Mutational analysis of a nanobody designed against YafQ

The target was the mRNA interferase YafQ from Pseudomonadota.

Target sequence: MNSKQKKAKLPRKSDHTKQFEKDWVSLSHSGRYDMRALKNTMQLLTANDEPLPAEYKDHELNGEWADHRECHVGGDFLLIYRADDKEVVFVRAGTHSELF

Starting nanobody, numbered sequentially along the chain: QVQLQESGGGLVQAGGSLRLSCAASGSIGGVFIVGWYRQAPGKQREFVAISFDDSTAYAGSVKGRFTISRDNAKNTVYLQMNSLEPEDTAVYYCNVWYNGRDYWGQGTQVTVSA

All structures and effects on binding described here were computed, and none was measured.

The first variant, S55N/G100L, altered CDR2 and CDR3. Ser55 had hydrogen-bonded to target Glu21 and rested against Val25, while Gly100 only grazed target Ser14, Gln43 and Thr46. The variant ranked lower than the starting design, which remained the parent. No reliable binding mode emerged, and the two mutations could not be judged separately.

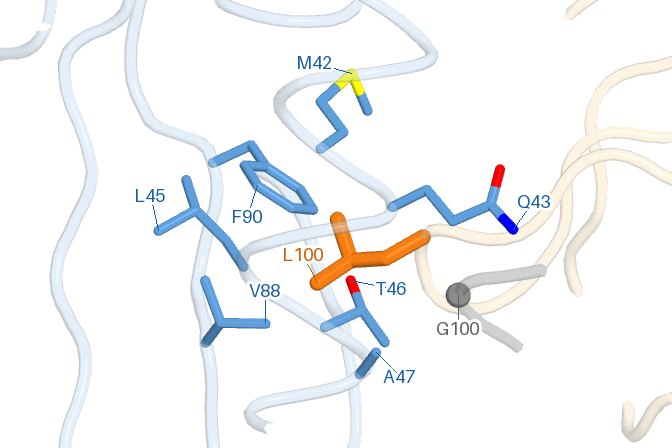
G100L on the parent's pose near target Met42, Gln43 and Thr46, with the old side chain gray, the new one orange and target residues blue. The close-ups each come from a single predicted structure, whose polar contacts are dashed; a bond that most other predictions lack is treated as absent in the text.

S55N/R101V paired the same replacement of Ser55 with a mutation of CDR3 Arg101, which had no stable contact with YafQ. Binding was predicted to weaken, again without a dependable pose. The shared Asn55 was a possible cause, although neither variant isolated it.

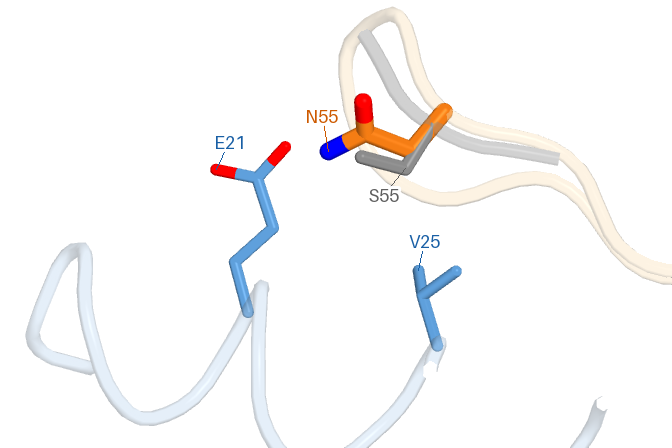
S55N on the parent's pose beside target Glu21 and Val25.

I33V/I50R changed Ile33 in CDR1 and Ile50 in CDR2, both of which lay against target Trp24. This variant ranked lower and could not be placed with confidence. Shortening one nonpolar side chain and giving the other a charge may have left the indole poorly covered.

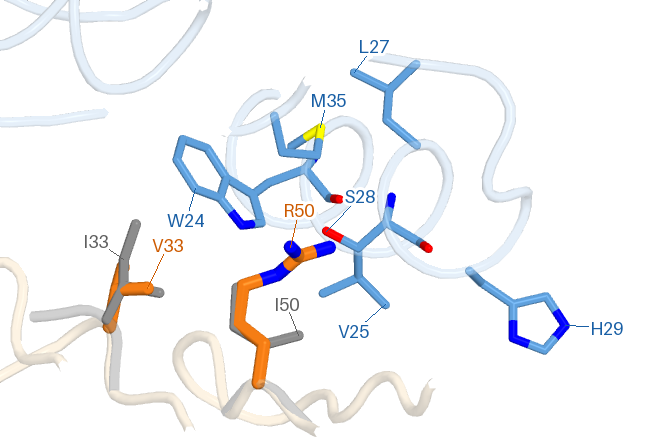
I33V/I50R on the parent's pose around target Trp24, Val25 and Ser28.

G100Y/R101V replaced two CDR3 neighbors, the lightly touching Gly100 and the unengaged Arg101. The pair was predicted to strengthen binding, and the variant became the parent. Tyr100 packed against target Gln43 and Thr46 and hydrogen-bonded to Ser14 and Thr46, whereas Val101 made no lasting contact. Nanobody Phe47 and Trp97 also reached target Ser28 and Trp24, respectively, while Asp54 lost its backbone hydrogen bond to target Glu21. The tyrosine plausibly filled space that glycine had left empty, but a contribution from Val101 could not be excluded.

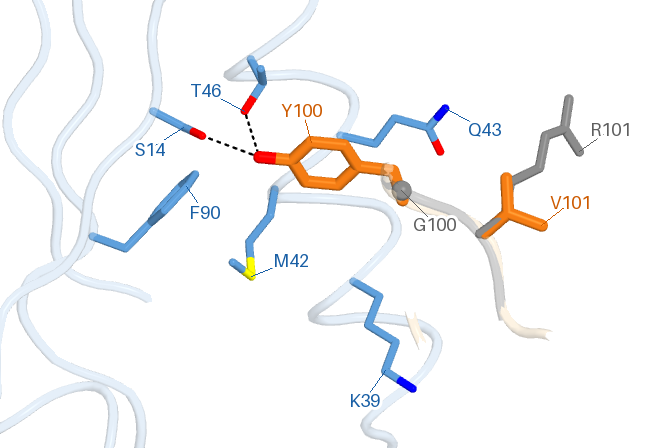
G100Y/R101V near target Ser14, Gln43 and Thr46, with the old binder laid onto the new pose.

D53G removed a CDR2 carboxylate that hydrogen-bonded to target His16 but also pressed against the negatively charged Glu21. The variant ranked higher and was carried forward. Gly53 scarcely touched target Glu21, and nanobody Val31 now packed against target His16. Relief of charge repulsion probably outweighed the loss of the His16 bond and of several contacts elsewhere, including the bond from Tyr100 to target Ser14.

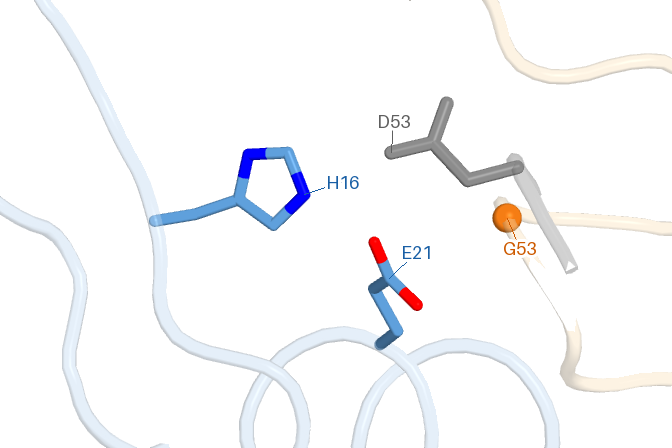
D53G beside target His16 and Glu21.

F52L altered the CDR2 phenylalanine that contacted target His16, Phe20, Glu21 and Trp24. The variant was predicted to bind far more weakly, and no trustworthy pose was found. Leucine is also hydrophobic, so the result suggested that this largely aromatic patch needed the size and flat face of the phenyl ring.

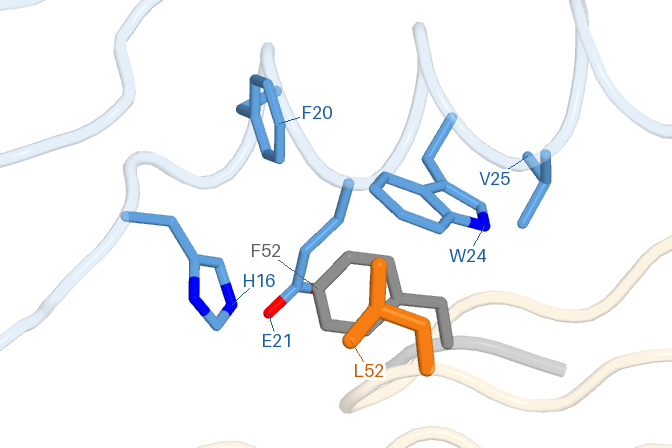
F52L among target His16, Phe20, Glu21 and Trp24.

W97F reduced the size of a CDR3 ring that lay against target Trp24, Lys39 and Met42. Predicted binding strengthened, and this variant became the parent. Phe97 retained the contacts with target Trp24 and Lys39 but not with Met42. The smaller ring may have fitted more comfortably, although the contacts alone did not explain the gain.

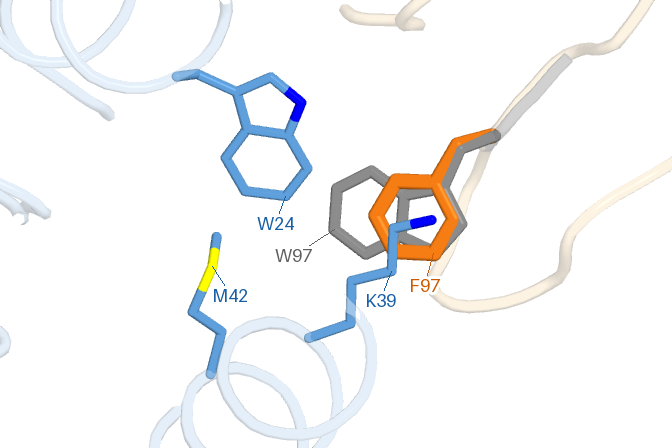
W97F between target Trp24, Lys39 and Met42.

S55N was next examined alone, in a parent whose Ser55 sat against target Glu21, Lys22 and Val25. It ranked far lower. Asn55 formed a hydrogen bond to target Glu21, but neighboring Asp54 lost both its salt bridge to target Lys18 and a backbone bond to Glu21 that the parent had regained. Tyr100 also traded its bond to target Thr46 for one to Ser14. The larger side chain appeared to displace CDR2 from the target helix, at a cost that one new bond did not repay.

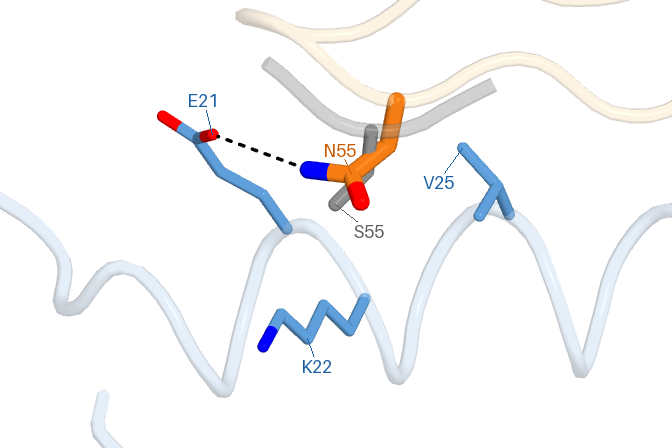
S55N beside target Glu21, Lys22 and Val25.

V31N placed an amide in CDR1 where valine had packed against target His16. The ranking was essentially unchanged, and the parent was kept. Asn31 only brushed the histidine, which suggested that close packing here contributed little.

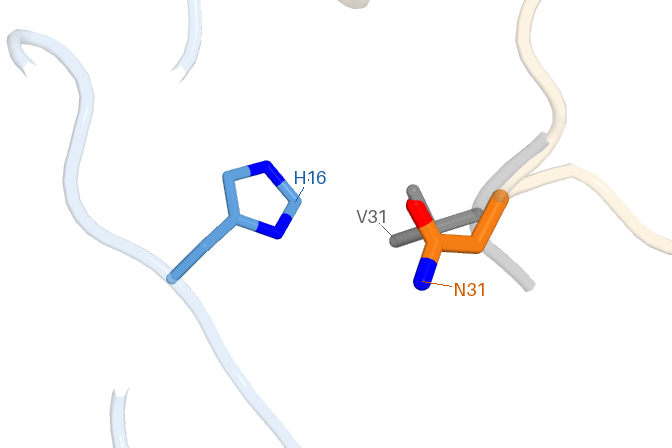
V31N next to target His16.

S55R introduced a long, basic side chain at the serine facing target Glu21, Lys22 and Val25. The mutation was predicted to weaken binding greatly. Arg55 touched target Glu21 and Lys22 without forming a salt bridge and no longer reached Val25. Three other contacts were lost, namely Ile50 with target Val25, the Asp54 backbone with target Glu21, and the Tyr100 bond to target Thr46. Bulk was again the likely problem, perhaps compounded by the nearby positive charge of target Lys22.

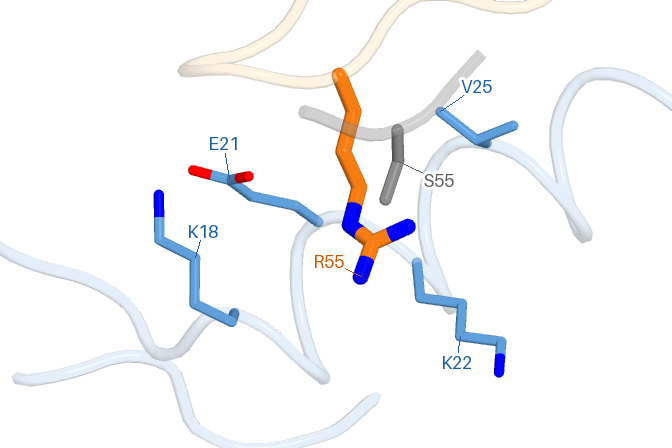
S55R near target Lys18, Glu21, Lys22 and Val25.

V31Q put a longer amide in place of the valine touching target His16. The variant ranked about level with the parent and was not adopted. Gln31 both packed against the histidine and hydrogen-bonded to it. The added bond may simply have replaced one that these polar groups would otherwise make with water.

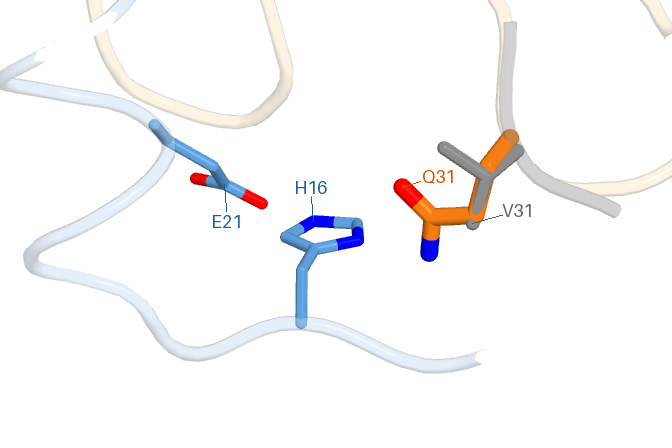
V31Q near target His16 and Glu21.

D54E lengthened the CDR2 aspartate that formed a salt bridge with target Lys18 and a backbone hydrogen bond to Glu21. Predicted binding was little affected, and the parent was retained. Glu54 preserved both interactions, presumably because the flexible lysine could accommodate either length of acid.

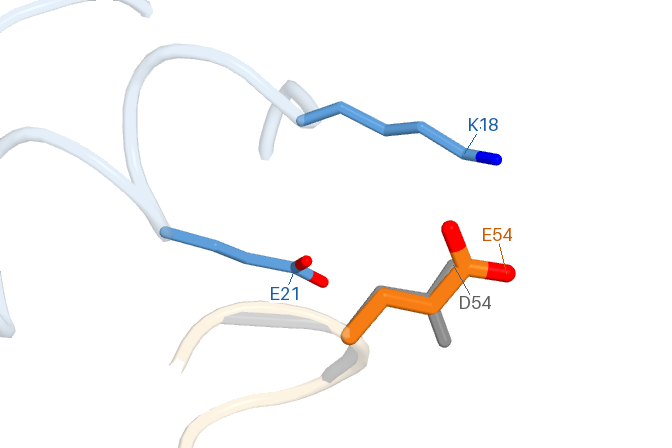
D54E beside target Lys18 and Glu21.

V31N/Y100L combined the earlier mutation facing target His16 with replacement of Tyr100. In the parent, this tyrosine packed against target Met42, Gln43 and Thr46 and hydrogen-bonded to Thr46 and the Met42 backbone. The variant was predicted to bind more weakly. Asn31 packed against target His16, and Leu100 touched the same three residues as tyrosine, but a backbone bond to target Gln43 replaced both earlier hydrogen bonds. Ser55 and Asp54 also lost contacts with the target. Because V31N alone had been neutral, loss of the tyrosine was the likelier cause.

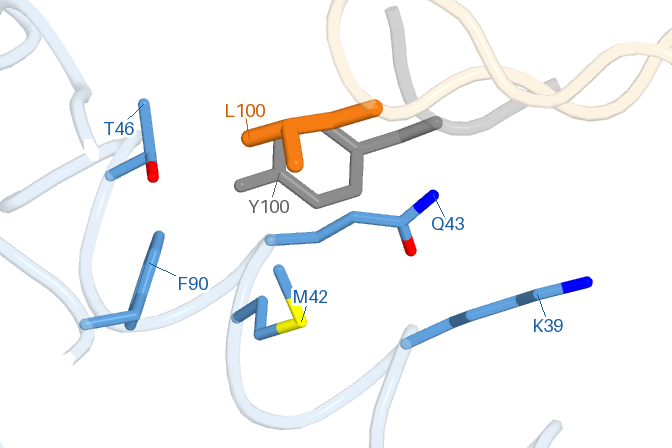
Y100L near target Met42, Gln43 and Thr46.

F52H substituted a smaller, polar ring for the phenylalanine nestled among target His16, Phe20, Glu21 and Trp24. It ranked far below the parent. The nanobody adopted a different pose, in which His52 contacted target Ser28 and Met35 and hydrogen-bonded to the Ser28 backbone. Together with F52L, this suggested that the original site required a ring that was both aromatic and nonpolar.

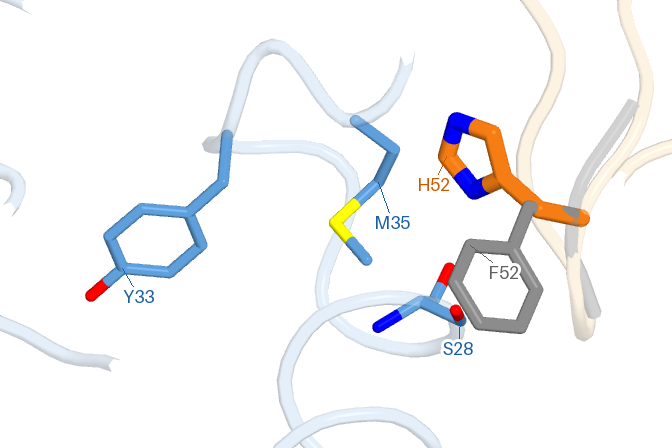
F52H near target Ser28, Tyr33 and Met35, with the old binder laid onto the new pose.

A59L/Y100L enlarged CDR2 Ala59, which lightly touched target His29, and again replaced the tyrosine bonded to target Met42 and Thr46. Weaker binding was predicted. Leu59 found no stable contact, while Leu100 packed and bonded as in the previous double mutant, and the Asp54 backbone bond to target Glu21 was again absent. The recurring pattern pointed to Y100L, although the effect of A59L was not isolated.

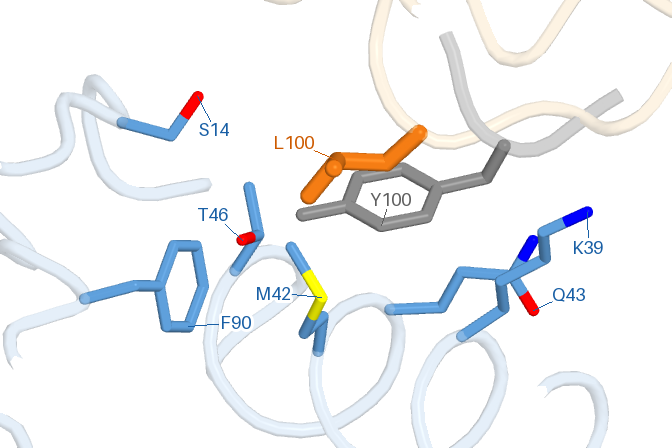
Y100L among target Ser14, Met42, Gln43 and Thr46.

D102H removed the CDR3 carboxylate that formed a salt bridge with target Lys39. The variant ranked much lower and yielded no reliable pose. A mostly uncharged histidine could not replace the ion pair, which probably helped to anchor the loop.

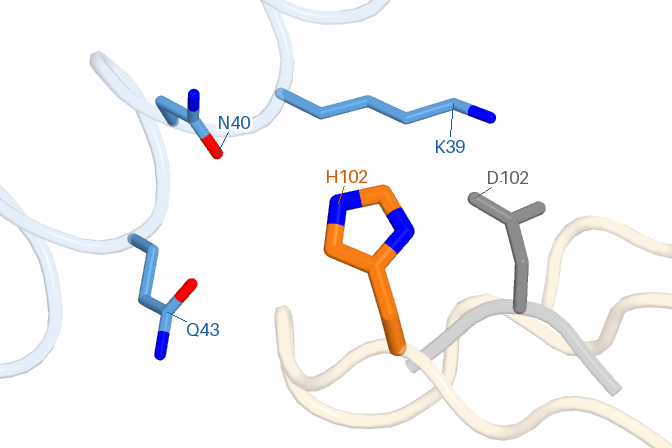
D102H near target Lys39, Asn40 and Gln43.

S55T added one methyl group to the serine lying against target Glu21, Lys22 and Val25. This mutation was predicted to weaken binding, though less severely than asparagine or arginine. Thr55 touched the same three residues, so the contacts offered no explanation, but the result was consistent with a site too tight for anything larger than serine.

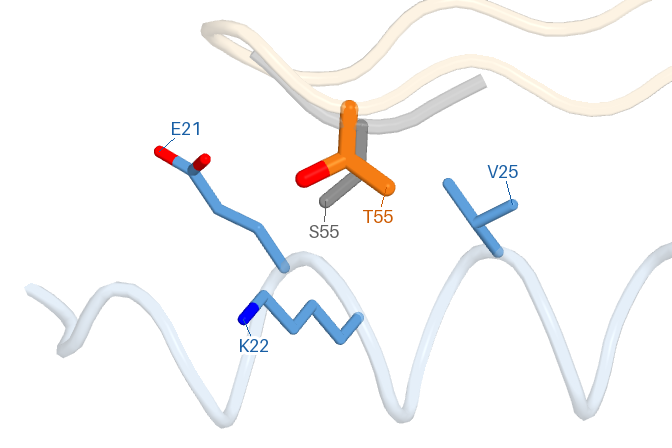
S55T beside target Glu21, Lys22 and Val25.

Y100S kept a hydroxyl but removed the ring that rested on target Met42, Gln43 and Thr46. The variant was predicted to bind much more weakly. Ser100 still touched all three and hydrogen-bonded to target Thr46 and, through its backbone, to Gln43, but the bond to the Met42 backbone was gone. Although Phe97 and Asn99 gained contacts, nanobody Phe47, Ile50 and Asp54 lost theirs with target His29, Val25 and Glu21, respectively. Tyrosine's bulk and reach therefore seemed to matter, possibly by holding the whole nanobody in position.

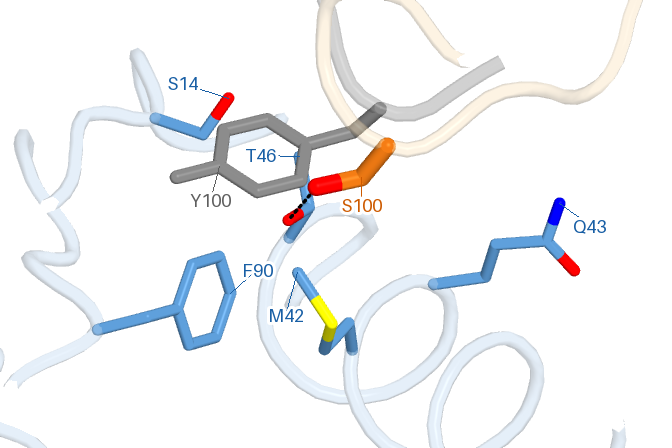
Y100S near target Met42, Gln43 and Thr46, with the old binder laid onto the new pose.

The best design overall carried D53G/W97F/G100Y/R101V. It ranked far higher than the starting nanobody, and its interface was predicted with confidence.

Final sequence: QVQLQESGGGLVQAGGSLRLSCAASGSIGGVFIVGWYRQAPGKQREFVAISFGDSTAYAGSVKGRFTISRDNAKNTVYLQMNSLEPEDTAVYYCNVFYNYVDYWGQGTQVTVSA

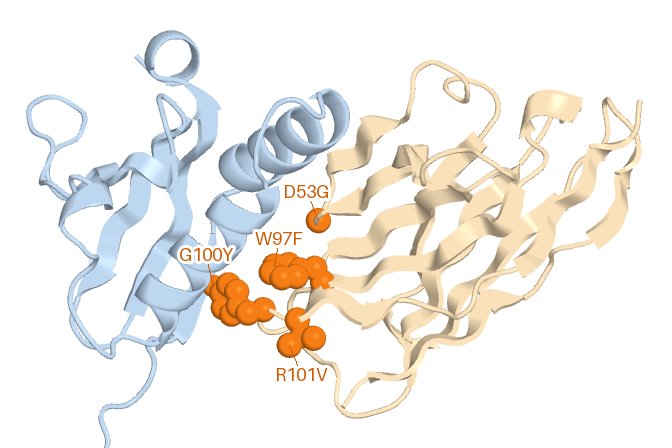
The final complex, with the target pale blue, the nanobody pale orange and side chains that differ from the start shown as orange spheres.

Overall, the predictions favored a nonpolar core around target Trp24, formed by nanobody Ile33, Phe52 and Phe97, with Ile50 beside it on target Val25 and Ser28. Phenylalanine was preferred to leucine or histidine at position 52 and to tryptophan at position 97. Against target Met42, Gln43 and Thr46, they favored tyrosine at position 100, which supplied both broad packing and hydrogen bonds. Nanobody acids paired with two target lysines, Asp102 with Lys39 and either aspartate or glutamate at position 54 with Lys18.

Near target Glu21, the predictions favored small, uncharged residues, namely glycine at position 53 and serine at position 55, whereas position 31 accepted valine, asparagine or glutamine. They argued against an acid at position 53, added bulk at position 55, smaller side chains at positions 52 and 100, and loss of the charge at position 102. An extra hydrogen bond did not by itself improve predicted binding, and it could accompany a large loss when neighboring contacts were disturbed.